# Tuning a minibinder against an ANTAR domain protein

The target is an ANTAR domain-containing protein from Nocardiaceae.

Target sequence: MTSRGPASRTDLDIATGVLVGVRGGSVAQAVEDLLATARDNRVSLFELSRTVITIAEGRDGGEPETRRVALARWGTALATEEELIGS

Starting binder sequence: NEEEEEELSEEEEKRVDDNVKLVVEAIRKKQAGKLSSSEAAIVIAALYTLRRRRPKIFKRVVKKVIEELNQ

Predicted structure:
Amino acid sequence: MTSRGPASRTDLDIATGVLVGVRGGSVAQAVEDLLATARDNRVSLFELSRTVITIAEGRDGGEPETRRVALARWGTALATEEELIGS
Amino acid sequence: NEEEEEELSEEEEKRVDDNVKLVVEAIRKKQAGKLSSSEAAIVIAALYTLRRRRPKIFKRVVKKVIEELNQ
């Protein structure tokens, strides 16, 4: 175990991949979006990243304010194909 | 007009192309011993999310990656 703690760099990496997967674009663009969103909404970057992962998994959880921020920013992008087409 | 599962919008095709590039580049880096754990995590998360959230796009991405690797 080289790294551990609550939300961490691994959460940022995974959330970055989530955003690239759902909407395309570059890794750099996804990282910048996460950074700017955390800064603009005054939430922890790593907690925001963990929350994006939780939403992408279809799970409840995460700090309520952070989850609200993530849904407001990426809720549409994280919707399933079924939800986008006709649900 | 409704299209078969093979038809993708221009936006969807761009998402396919972006993710194919991401995966193929990661494989090339892996083969060269240059893929970092951060890069690996990003690619894995992208593929997992595609499979779950965008199954039509995921299917096309996987098909194209396989075709690229078999060339």
């Amino acid at each position: 175990m080289t790294s551990r703690g609550p939300a961490s760099r691994t959460d940022l990496d995974i959330a970055t991949g989530v955003l690239v997967g759902v909407r395309g674009g570059s890794v750099a663009q996804a990282v910048e979006d996460l950074l700017a969103t955390a800064r603009d909404n005054r939430v922890s970057l790593f907690e925001l990243s963990r929350t994006v992962i939780t939403i992408a998994e279809g799970r409840d959880g995460g700090e309520p304010e952070t989850r609200r921020v993530a849904l407001a920013r990426w809720g549409t992008a994280l919707a399933t194909e079924e939800e986008l087409i006709g649900s | 007009n409704e299209e078969e599962e093979e038809e993708l919008s221009e936006e969807e095709e761009k998402r396919v192309d972006d993710n194919v590039k991401l995966v193929v580049e990661a494989i090339r880096k892996k083969q060269a011993g240059k893929l970092s754990s951060s890069e690996a995590a990003i690619v894995i998360a992208a593929l997992y999310t595609l499979r779950r959230r965008r199954p039509k796009i995921f299917k096309r991405v996987v098909k194209k990656v396989i075709e690229e690797l078999n060339q």

Every structure here, and every gain, loss or tie, is computed rather than measured.

1. Consider R53E, in the binder's second helix. Does it raise, lower or preserve binding? It is predicted to lower it. Arg53 lies against target Val22, Ala56 and Thr80 and hydrogen-bonds to the target backbone at Ile55, Ala56 and Leu78. With glutamate there, the binder cannot be placed reliably. Backbone carbonyl oxygens suit a positive hydrogen-bond donor, so an acid is probably a poor match. The starting design remains the parent, the best design so far and the base for the next mutant.

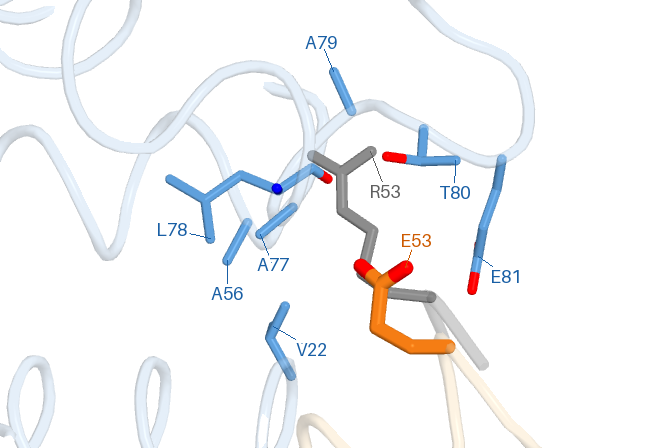
R53E near target Val22, Ala56, Leu78 and Thr80, with the old side chain in gray, the new one in orange and target residues in blue. Each close-up shows one of several predicted models, with close polar atoms joined by dashes; the text follows the consensus of the predictions, so the two can differ.

2. Is binding impaired by R53K? Not at all; predicted binding is greatly enhanced. Lysine keeps the contacts with target Val22, Ala56 and Thr80 and the hydrogen bonds to Ala56 and Leu78. It gives up the bond to target Ile55, while its own backbone bonds to that of target Glu81. The charge is unchanged, so perhaps a compact amine fits among these carbonyls better than arginine's broad, flat tip. This mutant becomes the parent.

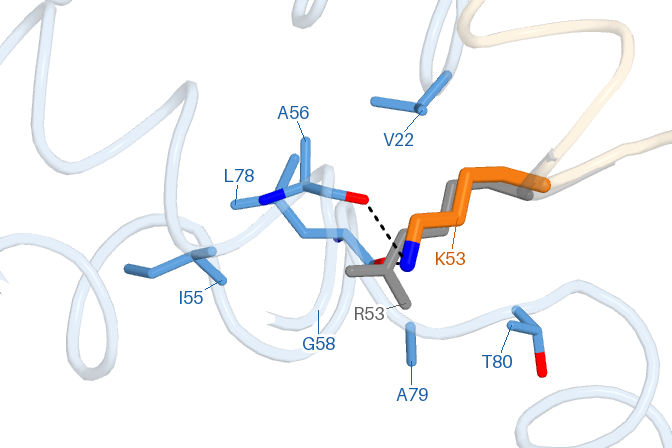
R53K with target Val22, Ile55, Ala56, Leu78 and Thr80.

3. Would D18H/T49F/R52H strengthen the binder's grip? No, the modelled grip weakens. In the first helix, His18 still touches target Gly25 but loses aspartate's hydrogen bond to it and the contact with Gly24. In the second, Phe49 reaches beyond target Val18 to Ala56 and Glu57, which Arg52 had grazed, while His52 has no lasting contact. The bonds from binder Asn19 to target Val20 and binder Lys53 to target Glu81 also vanish. Lost hydrogen bonds may outweigh the added packing, though no single swap can be blamed. The parent stays.

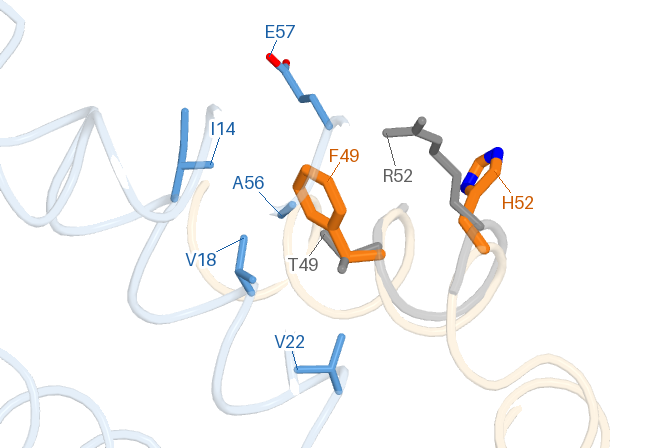
T49F and R52H with target Val18, Ala56 and Glu57.

4. How does R15I change affinity for the target? It raises predicted affinity by a wide margin. Arg15, in the first helix, hydrogen-bonds to the backbone of target Val22 and rests against Arg23 and Gly24. Isoleucine keeps only the Arg23 contact. Binder Asn19 settles against target Val20, although binder Lys53 loses its hold on target Val22 and Glu81, and binder Arg54 its bond to target Ala77. Plausibly, isoleucine can lie along the target arginine's hydrocarbon stem without bringing a like charge beside it. The swap is carried forward.

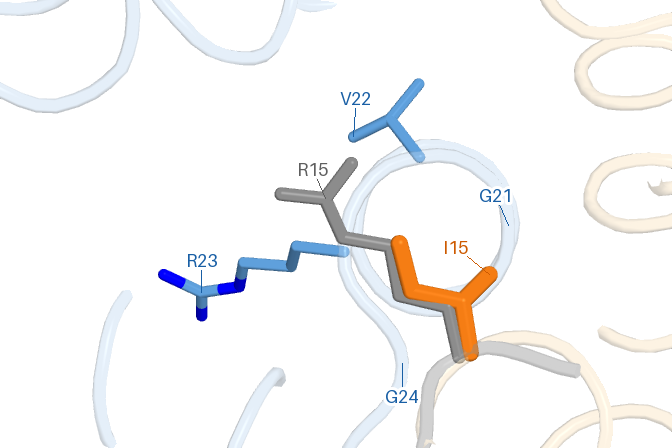
R15I beside target Val22, Arg23 and Gly24.

5. Does K53S make the association less stable? Yes, the computed association is far less stable. Lys53 hydrogen-bonds to the backbones of target Ala56 and Leu78 and nestles against those residues and Thr80. Serine only brushes target Val22 and Leu84. Its hydroxyl can donate a hydrogen bond, but it is uncharged and apparently too short to reach the carbonyls. The parent keeps its lysine.

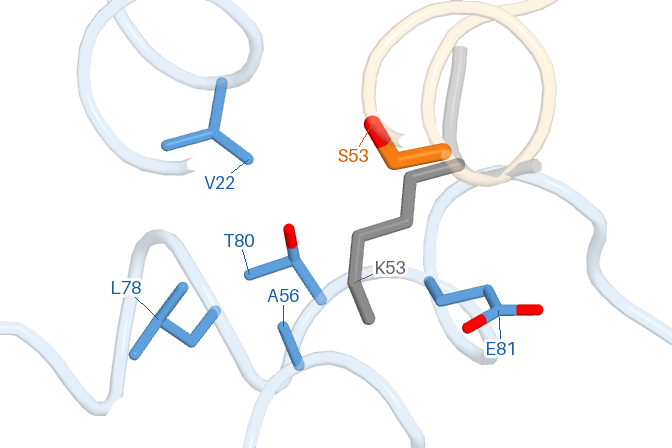
K53S with target Val22, Ala56, Leu78 and Thr80.

6. Would the binder bind better or worse after D18S/K53H/P55T? Much worse, the prediction says. Ser18 preserves aspartate's contact with target Gly24 and its bond to Gly25. His53 keeps the bond to target Ala56 but loses the bond to Leu78 and the contact with Thr80. In the third helix, Thr55 gives up proline's contact with target Glu82. The visible losses point toward binder positions 53 and 55, but the swaps cannot be separated, and none is kept.

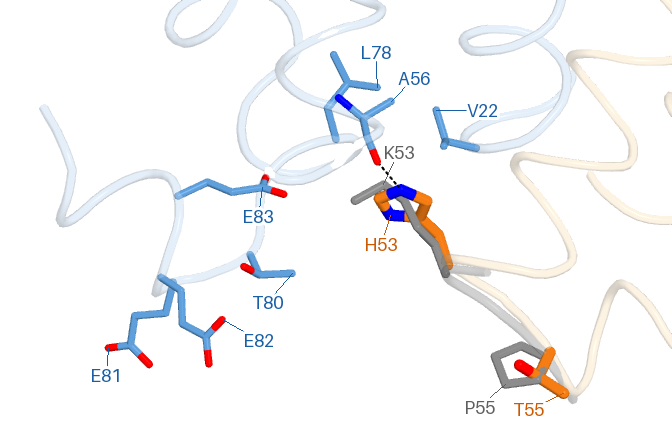
K53H and P55T with target Ala56, Leu78, Thr80 and Glu82.

7. Take S38Q, in the second helix. Does it raise, lower or preserve binding? It lowers predicted binding sharply. Ser38 hydrogen-bonds to target Asp13, whereas glutamine merely leans against it. Farther off, binder Asn19 trades its packing against target Val20 for a bond to the Gly21 backbone, and binder Lys53 regains target Val22. A short hydroxyl seems well placed for the target's carboxylate, and a longer amide may overshoot it. Serine stays.

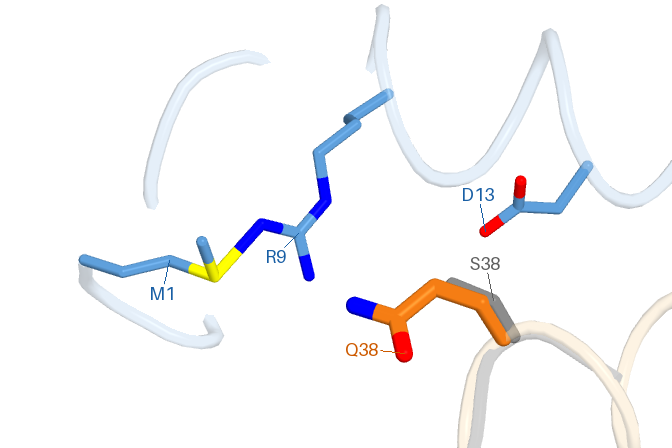
S38Q near target Arg9 and Asp13.

8. Is binding impaired by I57N? No, it is predicted to be roughly preserved. Neither isoleucine nor asparagine at this third-helix position stays in touch with the target. Elsewhere, binder Ile15 picks up target Gly24 and binder Arg54 bonds to the backbone of target Ala77, while binder Arg52 loses a bond to target Ala56. These shifts may simply cancel. The parent is unchanged.

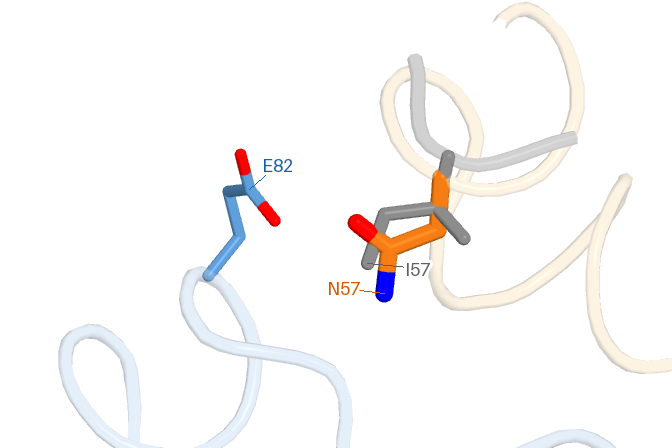
I57N with target Glu82.

9. Would A40G/A41I/I57V strengthen how the binder grips the target? Yes, the modelled grip is stronger. Ala41, in the second helix, only skims target Asp13, but isoleucine sits against both Asp13 and Ile14. Binder positions 40 and 57 make no lasting contact before or after. A larger hydrophobic side chain meeting the target's isoleucine is an appealing explanation, though A41I is not tested alone. All three swaps pass into the new parent.

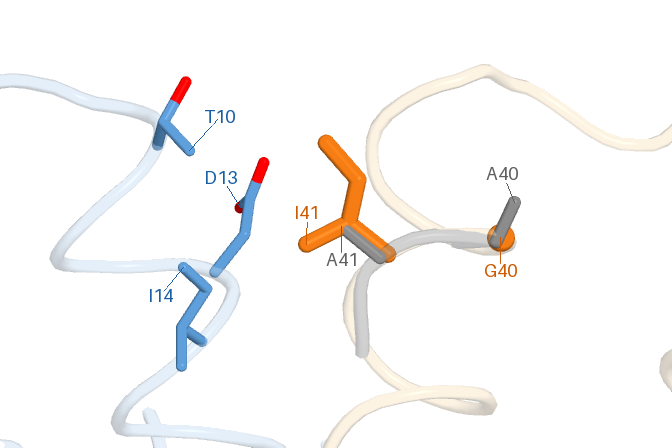
A41I and A40G with target Thr10, Asp13 and Ile14.

10. How does K14T/L22I/I42N change affinity? It is expected to lower it. Ile42, in the second helix, spans target Asp13, Thr16 and Val27. Asparagine keeps Val27 and hydrogen-bonds to the Asp13 backbone, but loses the rest of that packing. In the first helix, Thr14 drops lysine's faint contacts with target Arg23 through Gly25, and Ile22 grazes target Val20 where leucine also grazed Val27. Lost nonpolar packing at binder position 42 could be the cost, though the other swaps may contribute. The parent stands.

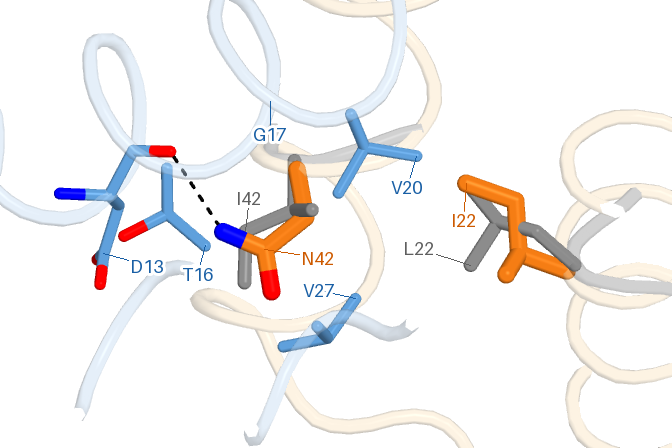
I42N and L22I with target Asp13, Thr16, Val20 and Val27.

11. Does I15R make the complex less stable? Yes, its predicted stability falls. The restored arginine touches target Arg23, as isoleucine does, and recovers its bond to the Val22 backbone. Binder Arg54 also gains bonds to the backbones of target Ala77 and Ala79. More hydrogen bonds thus accompany a poorer result, which fits the idea that a positive charge beside target Arg23 costs more than those bonds repay. The parent keeps Ile15.

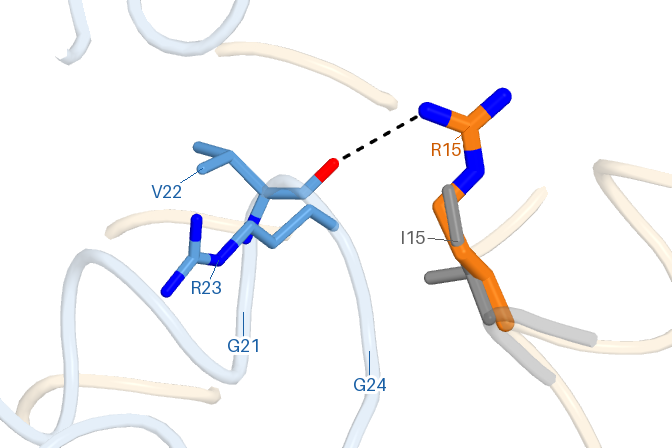
I15R beside target Val22, Arg23 and Gly24.

12. Would binding be better or worse after K14E/R52F/K53H? Worse, as computed. Glu14 loses lysine's light touch on the target loop around Gly24. Phe52 skims only target Glu82, where arginine also skimmed Ala56, Glu57 and Glu81. His53 lies against target Val22, Leu78 and Thr80 and bonds to Ala56, but again lacks lysine's bond to Leu78. A shorter, mostly neutral histidine may be an incomplete substitute, although it appears here only alongside other swaps. None is carried forward.

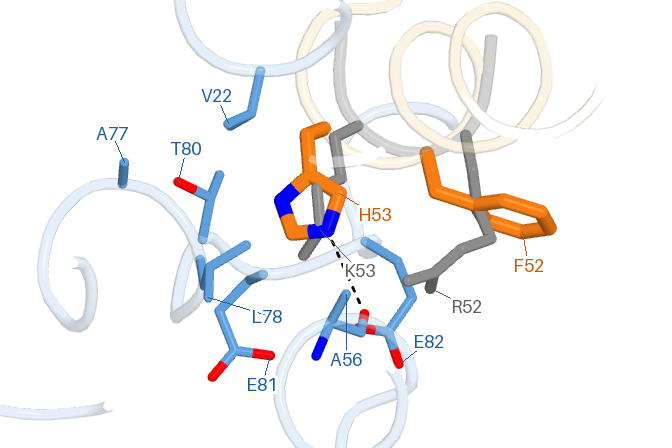
K53H and R52F with target Val22, Ala56, Leu78, Thr80 and Glu82.

13. Consider K53E. Does binding rise, fall or hold? It is predicted to fall steeply. Lysine's packing against target Val22 and Ala56 and its bonds to the Ala56 and Leu78 backbones give way to a faint touch on Ala56, and the binder shifts on the target. As in the first mutant, a carboxylate has no hydrogen to offer the carbonyl oxygens and is probably repelled by them. Lys53 remains in the parent.

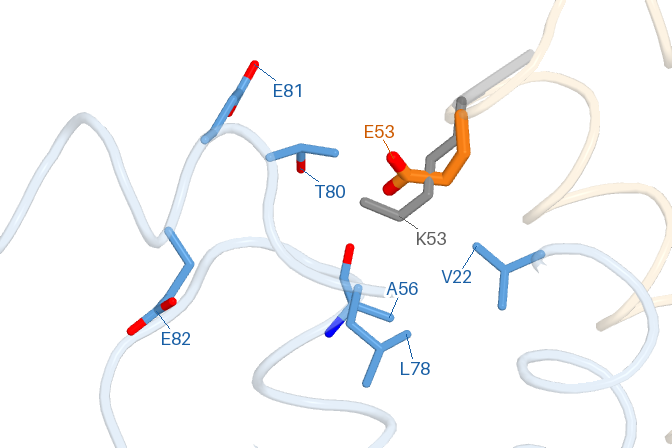
K53E with target Val22, Ala56, Leu78 and Thr80.

14. Does S9T impair binding? No, modelled binding is about the same. Ser9 sits in a binder loop with no sustained target contact, and threonine makes none either. The swap keeps the hydroxyl and adds a methyl group away from the interface, so the target presumably meets the same surface. The parent is retained.

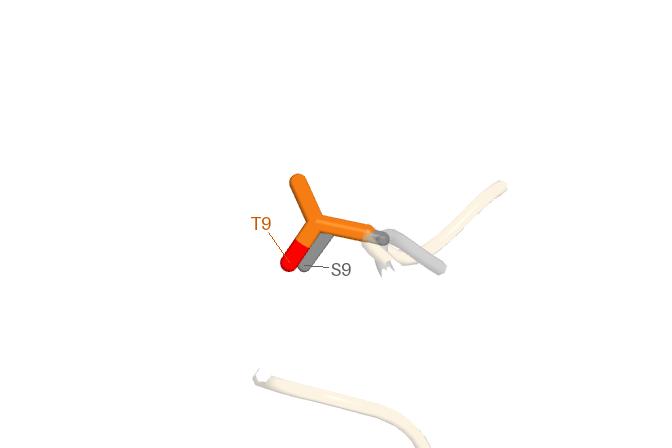
S9T, with no target residue near enough to be drawn.

15. Would N19H tighten the binder's hold? No, predicted binding stays roughly where it was. Histidine reproduces what asparagine does from the first helix, resting against target Val20 and hydrogen-bonding to its backbone. Binder Ala46 and Thr49 gain contacts with target Val20 and Gly21, respectively, while binder Asp18 and Lys53 lose packing against target Gly24 and Ala56. Both asparagine and histidine carry a side-chain NH donor, which may make them interchangeable here. The parent keeps Asn19.

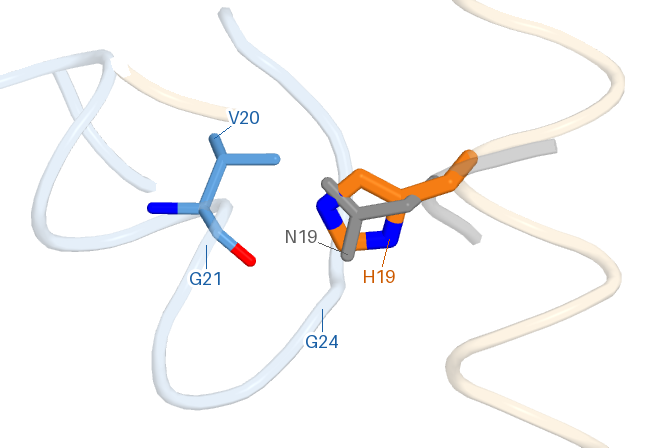
N19H with target Val20, Gly21 and Gly24.

16. What does R54H do to affinity? It lowers the computed affinity. Arg54, in the loop between the binder's second and third helices, only brushes target Val22 and Thr80, and histidine is similarly tentative with Gly21 and Val22. These contacts do not explain the drop. One possibility is that arginine's charge is useful near the target's acidic Glu81 and Glu82. The swap is left behind.

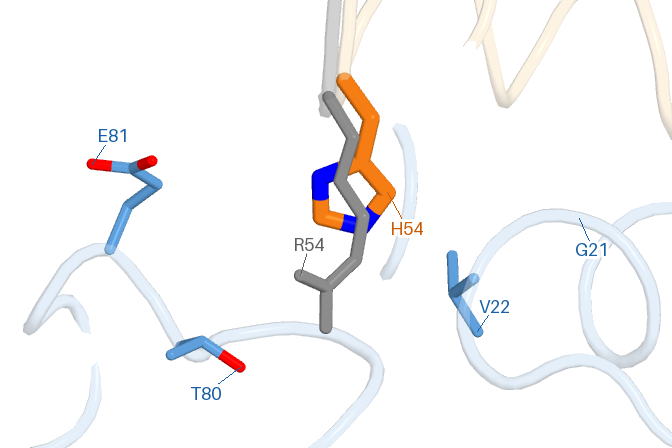
R54H with target Gly21, Val22, Thr80 and Glu81.

17. Does A46L make the association less stable? Yes, far less stable in the prediction. Ala46, in the second helix, sits against target Gly17, and leucine contacts that same residue, so the partners alone reveal little. Glycine has no side chain, which lets another helix approach closely. Alanine probably fits that narrow space, while leucine's bulk would crowd it. Alanine stays.

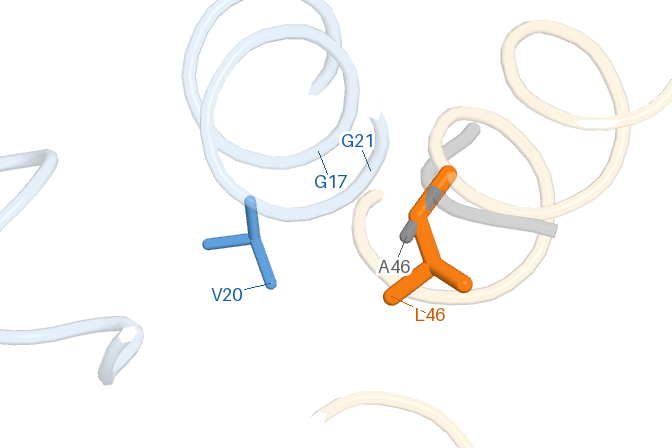
A46L with target Gly17, Val20 and Gly21.

18. Would the binder bind better or worse after R54K? Neither; binding is expected to be similar. Lysine makes firmer contact with target Val22, where arginine only grazes Val22 and Thr80, but this brings no clear benefit. Set beside R54H, the result suggests that a long, positive side chain matters more in this loop than the exact shape of its tip. The parent keeps Arg54.

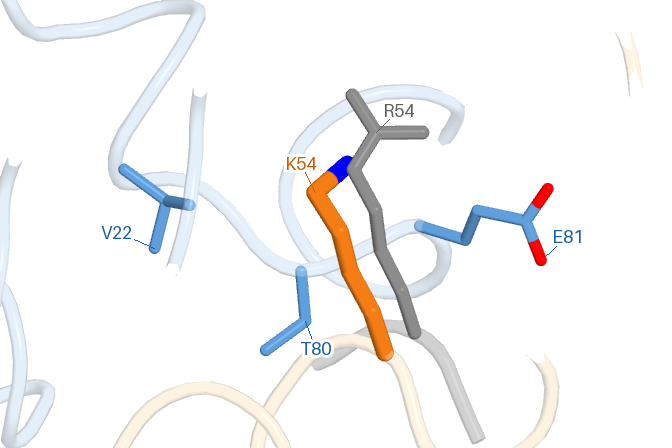
R54K with target Val22, Thr80 and Glu81.

19. Consider K14N. Does it raise, lower or preserve binding? It is predicted to preserve it. Lys14, in the first helix, makes only glancing contact with target Arg23, Gly24 and Gly25, and asparagine makes none that lasts. Those fringe contacts seem dispensable, which hints that losing them is not what hurts the mutants containing K14T or K14E. The parent is unchanged.

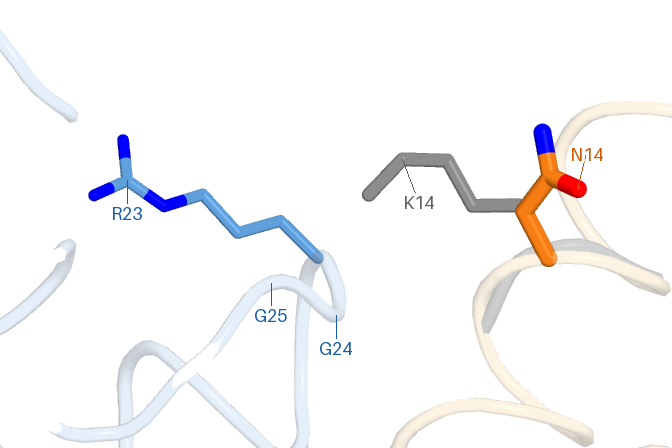
K14N near target Arg23, Gly24 and Gly25.

The best design overall is mutant 9, which carries R15I/A40G/A41I/R53K/I57V relative to the start. It is predicted to bind far better than the starting design, and its interface is modelled with confidence.

Final binder sequence: NEEEEEELSEEEEKIVDDNVKLVVEAIRKKQAGKLSSSEGIIVIAALYTLRRKRPKVFKRVVKKVIEELNQ

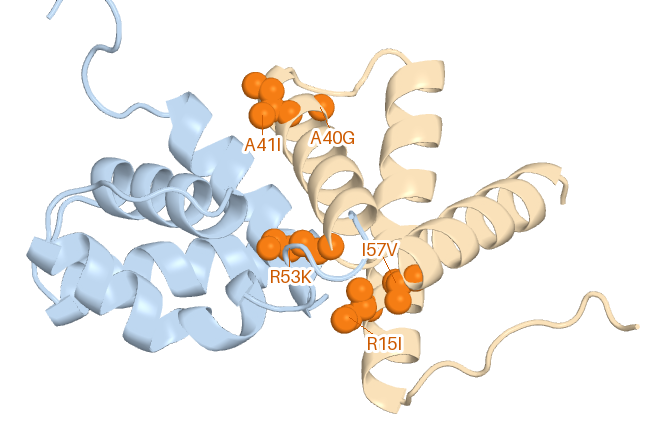
The final complex, with the target in pale blue, the binder in pale orange and the side chains that differ from the start as orange spheres.

What does this target want from a binder? The predictions favor a helix fitted closely along the target's own, from Asp13 to Val18. Binder Ser38 supplies a short hydrogen-bonding group for target Asp13. Binder Ile41 and Ile42 spread nonpolar surface over target Asp13, Ile14, Thr16 and Val27, though the evidence for each comes from combined swaps. Binder Ala45 and Ala46 put small side chains against target Gly17, and binder Thr49 meets target Val18.

At the end of that helix, the predictions favor a long, positive donor at binder position 53 for the backbone carbonyls of target Ala56 and Leu78, with lysine well ahead of arginine. Either serves at binder position 54. In the first helix, they favor isoleucine over arginine at position 15, beside target Arg23. Nearby, binder Asp18 bonds to the backbone of target Gly25, and asparagine or histidine at binder position 19 bonds to that of target Val20.

The binder changes that the predictions most disfavor are glutamate or serine at position 53, glutamine at 38 and a bulky leucine at 46, with smaller penalties for arginine at 15 and histidine at 54. On this surface, a side chain's size and charge appear to matter more than simply adding hydrogen bonds.